Q: How does a small protein grip a surface crowded with acidic side chains, yet interrupted by aromatic and aliphatic ones?

A: That is the problem posed by this site on TsaE, a tRNA threonylcarbamoyladenosine biosynthesis protein. Every structure and binding outcome here comes from computation, not from experiment.

Q: These are the sequences.

Target: MEITYTIDQVDKVAKEILSNATSKTLFLYGNMGVGKTTLIKSLSKCIGSSDEVSSPTFSIVNEYETGTRTIFHFDLYRINDLEEAHNFGIEDYLYSNEWIIVEWPELIEPIAPKRFDRIDIELNEDNSRTLRLNFKPNLTEKRAKLNT

Starting binder, a 93-residue miniprotein: GERAVRRVLAEFRREFDAELRRLLRRLPDPAGRAKVIRRGGRQLRIFLNLARYRLRRAARNPGISFRGVVAEMRLEFEQDILPKLRRLVRKYQ

Computed backbone of the complex, before any changes:
């Protein structure tokens, strides 16, 4: 799935993502300011939560209720390495059968579950966003991450 | 080293537990209290595990400021962890 949208269309995009997703684990890739948290707000609403959504920032994880399941919203931007993720127990969440939505997931790719959905968001020059669901990453970009 | 790490973590736990106890007095519903305790406890456990890792690393490595890590973790606790606990309690009031 690929869609180009403006930020005011994000609720429709969230519905399309959920219609096409194959898991409850969503890894969101994209630069600072591309609108990942805004999309997660719409995703959370579509899944069935009325909780206020914001970037976790220092707390690393926010939890949103849906009545039947929990949404765990991670922001790993401030996590330094995979060992820190292990130390706060992220694997318990990844295998919990709950909704798991991760911003800046690159660090935890080695421990990603067997099934997850990859969401790439790119900011275009005209301020629209292009979102790609389950596209393969660029090989050069992947090699650079592995070498750091 | 290790004693200093344990002291810092114990201080965070005491402060969290005191705030939680204070807030729970305003939450009469037993089901709501149980959810706050479970979710708040999870948030605290994540925070303490990260803080322990970073503080132990700083204690072993002279190149990392132990006081700097304490200050960073204190800021996170006050700006994010405690406010989230307060919001969580308000949700079930």

The binder meets the target with its second and third helices. In the third, E76 lies against the target's F58. What does E76I do?

A: It is expected to enhance affinity, and the variant becomes the incumbent, the design that further edits build on and are compared with. I76 touches the same loop residue, and a hydrocarbon probably suits that aromatic ring better than a carboxylate does.

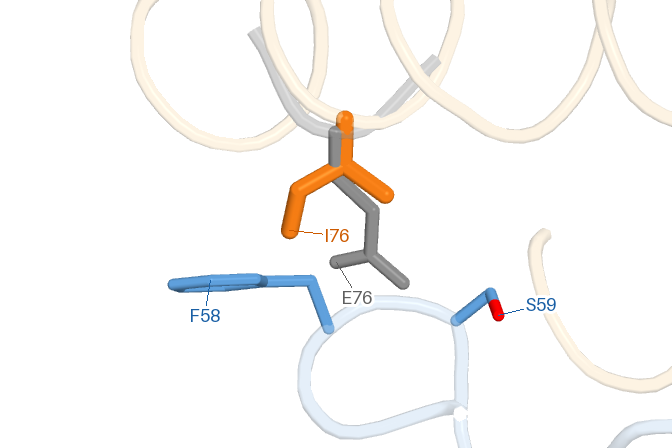
E76I near the target's F58 and S59, with the old side chain gray, the new one orange and target residues blue. Here and below, any dashes link polar atoms that lie close in one sampled model; the description keeps to bonds found in a majority of the models.

Q: In the binder's second helix, I46 nestles among the target's V61, F88 and Y93. How does I46V fare?

A: It brings a predicted gain and is carried forward. Valine keeps V61 and F88, though Y93 drops away in this model. The contacts alone don't explain the gain; perhaps a smaller side chain lets the helix settle more comfortably.

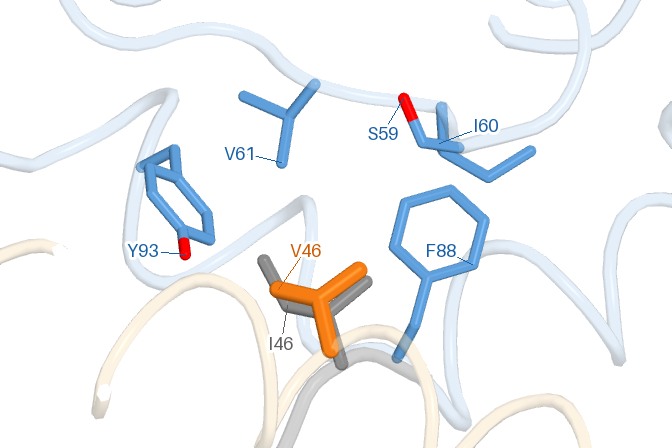
I46V with the target's I60, V61, F88 and Y93.

Q: Further along that helix, Y53 rests on the target's helical residues E83, E84 and N87. What about Y53N?

A: Predicted affinity is essentially unchanged, so the incumbent stays. Asparagine only grazes those residues, but the binder's N49 gains a hydrogen bond to the target's N87 backbone, and its R57 a salt bridge to E83. These may offset the missing ring.

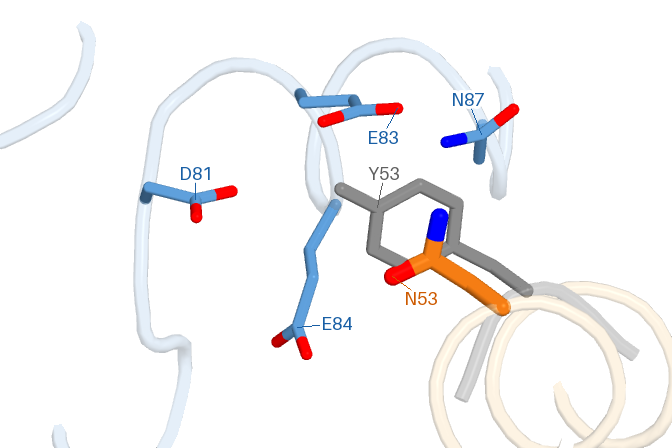
Y53N beside the target's E83, E84 and N87.

Q: The binder's R39, in the second helix, forms a salt bridge with the target's D51 and touches E63, hydrogen-bonding to its backbone. F77, in the third, has no steady target contact. What comes of R39A+F77L?

A: The pair outperforms in silico and joins the incumbent. A39 hardly reaches E63, and L77 stays off the target. The binder's V46 picks up the target's I60, while its D80 and I81 lose packing against S59. The helices may be seated differently, but neither edit can be credited alone.

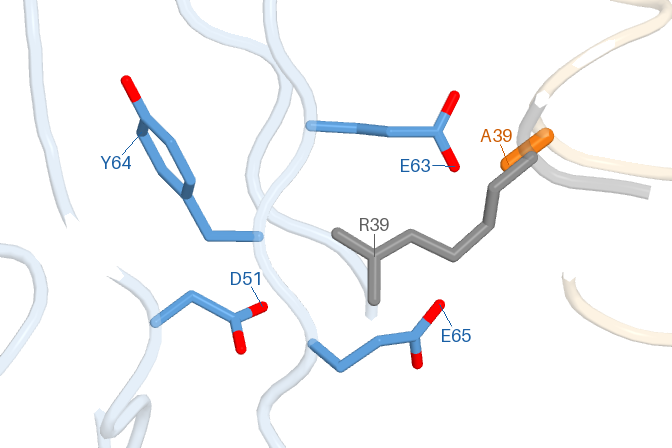
R39A near the target's D51, E63 and E65.

Q: L50, in the binder's second helix, sits among the target's I60, I79, E84 and F88. And L50K?

A: A large predicted loss follows. Lysine keeps I60 and hydrogen-bonds to the target's F58 backbone, but gives up the other partners. Despite the acidic surroundings, this mostly nonpolar pocket seems a poor home for a charge.

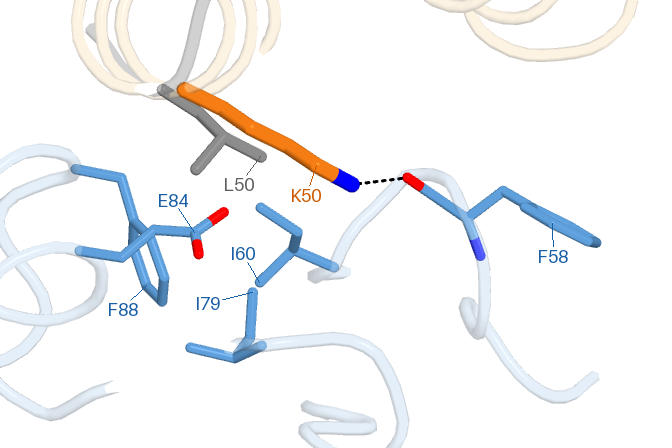
L50K among the target's F58, I60, I79, E84 and F88.

Q: Q43, on the same binder helix, hydrogen-bonds to the target's S59 backbone, and Y53 still covers E83, E84 and N87. How does Q43Y+Y53S compare?

A: It is computed to be strongly unfavorable. Y43 leans on the target's E63 in place of the backbone bond, and S53 trades broad packing for a hydrogen bond to N87. Since Y53N is tolerated, suspicion falls on position 43, though the edits are not separated.

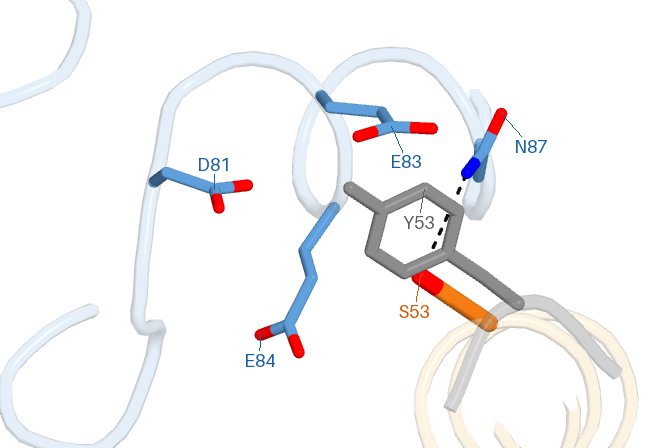
Y53S beside the target's E83, E84 and N87.

Q: In the binder's third helix, D80 hydrogen-bonds to both the side chain and backbone of the target's S59. What happens with D80S?

A: The prediction is about level, and D80 is retained. Serine just brushes the target's F58 and S59, while the binder's I81 and K84 move against S59. That packing may compensate, or the original bonds may barely repay the cost of taking a carboxylate out of water.

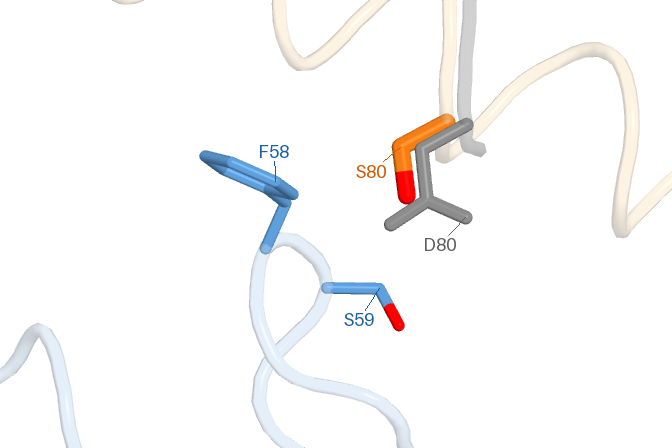
D80S near the target's F58 and S59.

Q: Q43E+L50V changes the binder's link to the target's S59 backbone and the leucine amid I60, I79, E84 and F88. What is the result?

A: It is expected to reduce affinity sharply. E43 finds no lasting partner, V50 reaches only F88, and the binder's R42 loses the target's F72. An underfilled pocket and an extra negative charge near an acidic surface could both contribute.

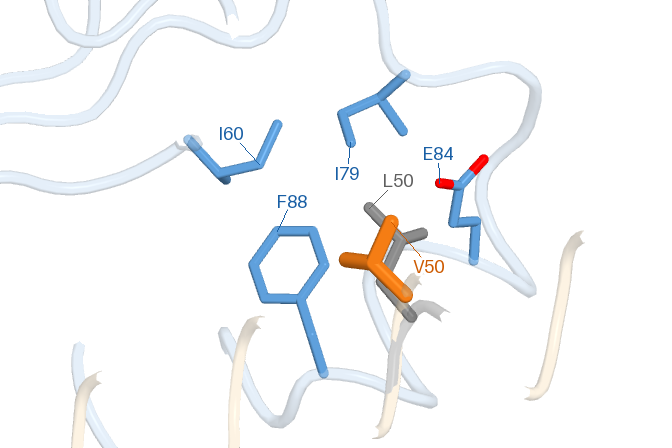
L50V with the target's I60, I79, E84 and F88.

Q: The binder's I76 lies against the target's F58. What does I76T do?

A: Computed affinity holds roughly steady, and isoleucine stays. Threonine still touches F58. Like isoleucine, it branches at the beta carbon, so shape near the backbone may matter more here than being wholly nonpolar.

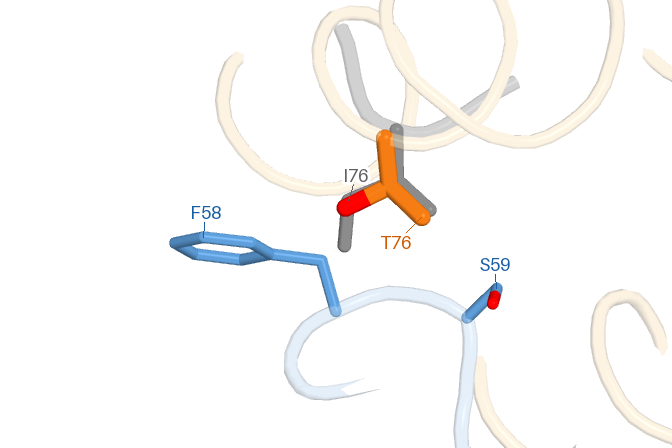
I76T near the target's F58 and S59.

Q: And I76L, at that same contact with the target's F58?

A: Leucine underperforms in silico and is not kept. It touches both F58 and S59, but the binder's D80 loses its hydrogen bonds to S59. Branching farther out may nudge the target's loop. Because D80S is tolerated, those lost bonds are unlikely to be the whole explanation.

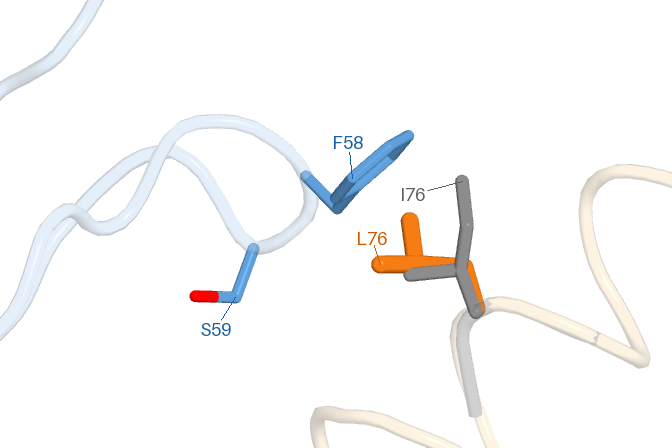
I76L near the target's F58 and S59.

Q: In the binder's second helix, R45 skims the target's D92 and Y93. R54 lies against the target's E84, forms a salt bridge with it and hydrogen-bonds to the R78 backbone. How does R45L+R54Q fare?

A: The predicted loss is large. L45 makes no steady contact, Q54 has only a hydrogen bond to E84, and the binder's L50 loses the target's I79. R54's richer contacts make it the likelier cause, but both edits remove positive charge facing an acidic target.

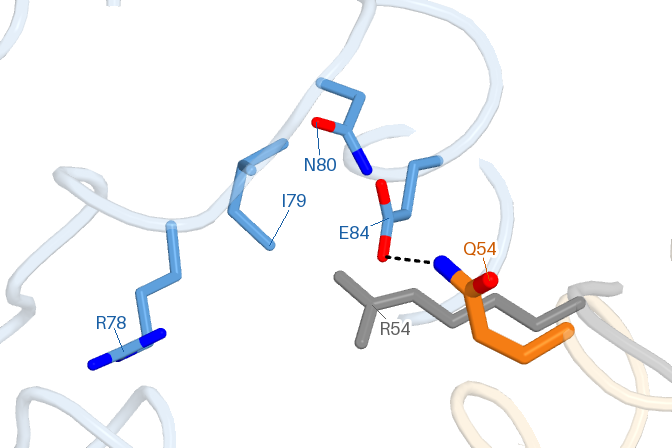
R54Q with the target's R78, I79 and E84.

Q: The binder's V46 now touches the target's I60, V61, F88 and Y93. What about V46F?

A: It underperforms badly in silico. Phenylalanine keeps V61, F88 and Y93 but loses I60. With valine ahead of both isoleucine and phenylalanine, the likely explanation is limited room.

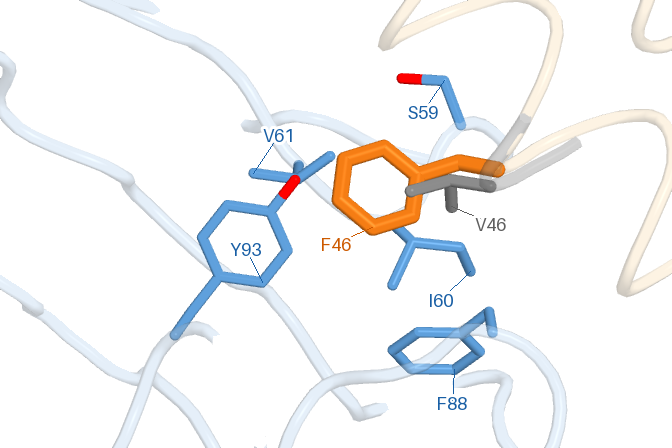
V46F with the target's I60, V61, F88 and Y93.

Q: K84, in the binder's third helix, hydrogen-bonds to the target's S59, N62 and V61 backbone, while Y53 rests on E83, E84 and N87. What comes of Y53R+K84D?

A: This is computed to be highly unfavorable, and the binder has no reliable placement from which to read contacts. Aspartate is short and cannot donate lysine's hydrogen bonds, a plausible cause, but R53 may share the blame.

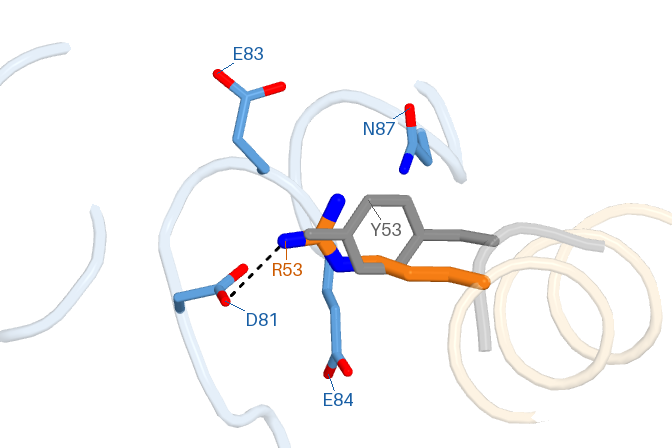
Y53R beside the target's E83, E84 and N87.

Q: How does L50A affect the binder's contact with the target's I60, I79, E84 and F88?

A: It is expected to reduce affinity, though less than L50K. Alanine scarcely meets I60 and E84, and the binder's R54 loses its bond to the target's R78 backbone. Leaving the pocket empty apparently costs less than placing a charge there.

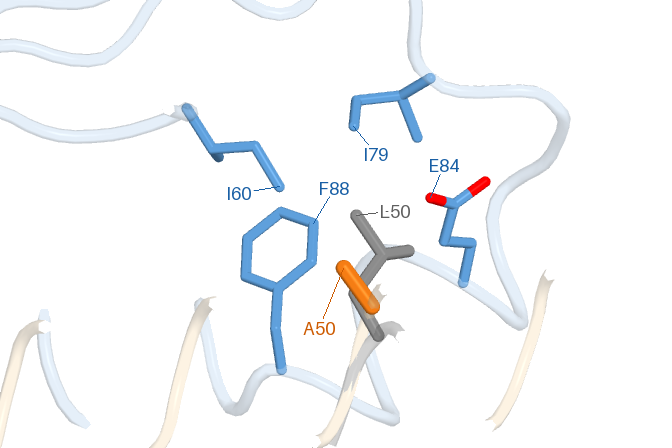
L50A among the target's I60, I79, E84 and F88.

Q: R42, in the binder's second helix, forms a salt bridge with the target's E63 and lies against F72, while R54 holds E84 and the R78 backbone. What does R42M+R54E do?

A: Predicted affinity falls steeply, and the docked arrangement is too uncertain to interpret. Methionine cannot form a salt bridge, and E54 would presumably repel the target's E84. Their separate effects are unknown.

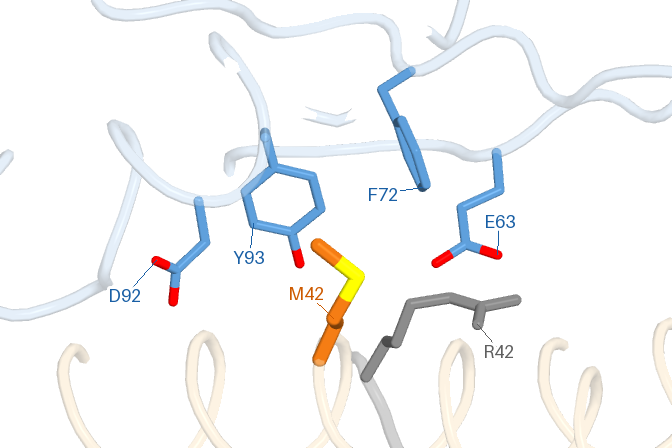
R42M near the target's E63, F72 and Y93.

Q: And Q43S, where the binder's glutamine bonds to the target's S59 backbone?

A: That gives a predicted loss, leaving the incumbent in place. Serine has no stable target contact, probably because it is too short. Tyrosine and glutamate also lose this bond in their paired variants, which suggests that both reach and a suitably placed donor matter.

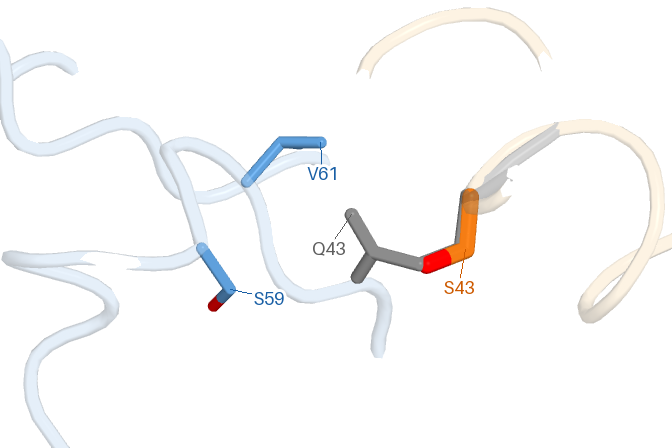
Q43S near the target's S59 and V61.

Q: Which design is best overall?

A: The one carrying R39A+I46V+E76I+F77L. It far outperforms the start in silico, and its interface is confidently modelled.

Its sequence: GERAVRRVLAEFRREFDAELRRLLRRLPDPAGRAKVIRAGGRQLRVFLNLARYRLRRAARNPGISFRGVVAEMRLILEQDILPKLRRLVRKYQ

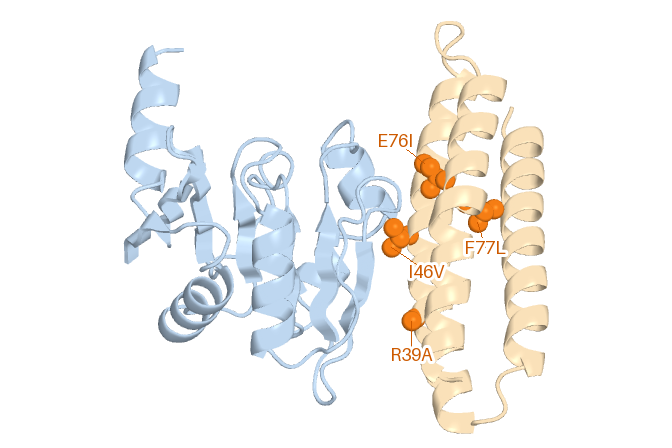
The final complex, with the target pale blue, the binder pale orange and side chains that differ from the start shown as orange spheres.

Q: So what does this target want from a binder?

A: The predictions favor a closely fitted nonpolar center: a small valine at binder position 46 and leucine at 50, together covering the target's I60, V61, I79, F88 and Y93. Against the target's F58, position 76 does best with a beta-branched side chain, isoleucine or threonine.

Around that center they favor long hydrogen-bond donors. The binder's Q43 reaches the target's S59 backbone, R42 pairs with E63, R54 with E84, and K84 bonds to S59, V61 and N62. The evidence for those three basic residues comes only from paired edits. Binder positions 53 and 80 are more forgiving, accepting asparagine and serine respectively.

The predictions argue against bulk at 46, charge or a shorter side chain at 50, shortening 43, and leucine or glutamate at 76. With less certainty, they also disfavor replacing the donors at 43, 54 or 84 with acids.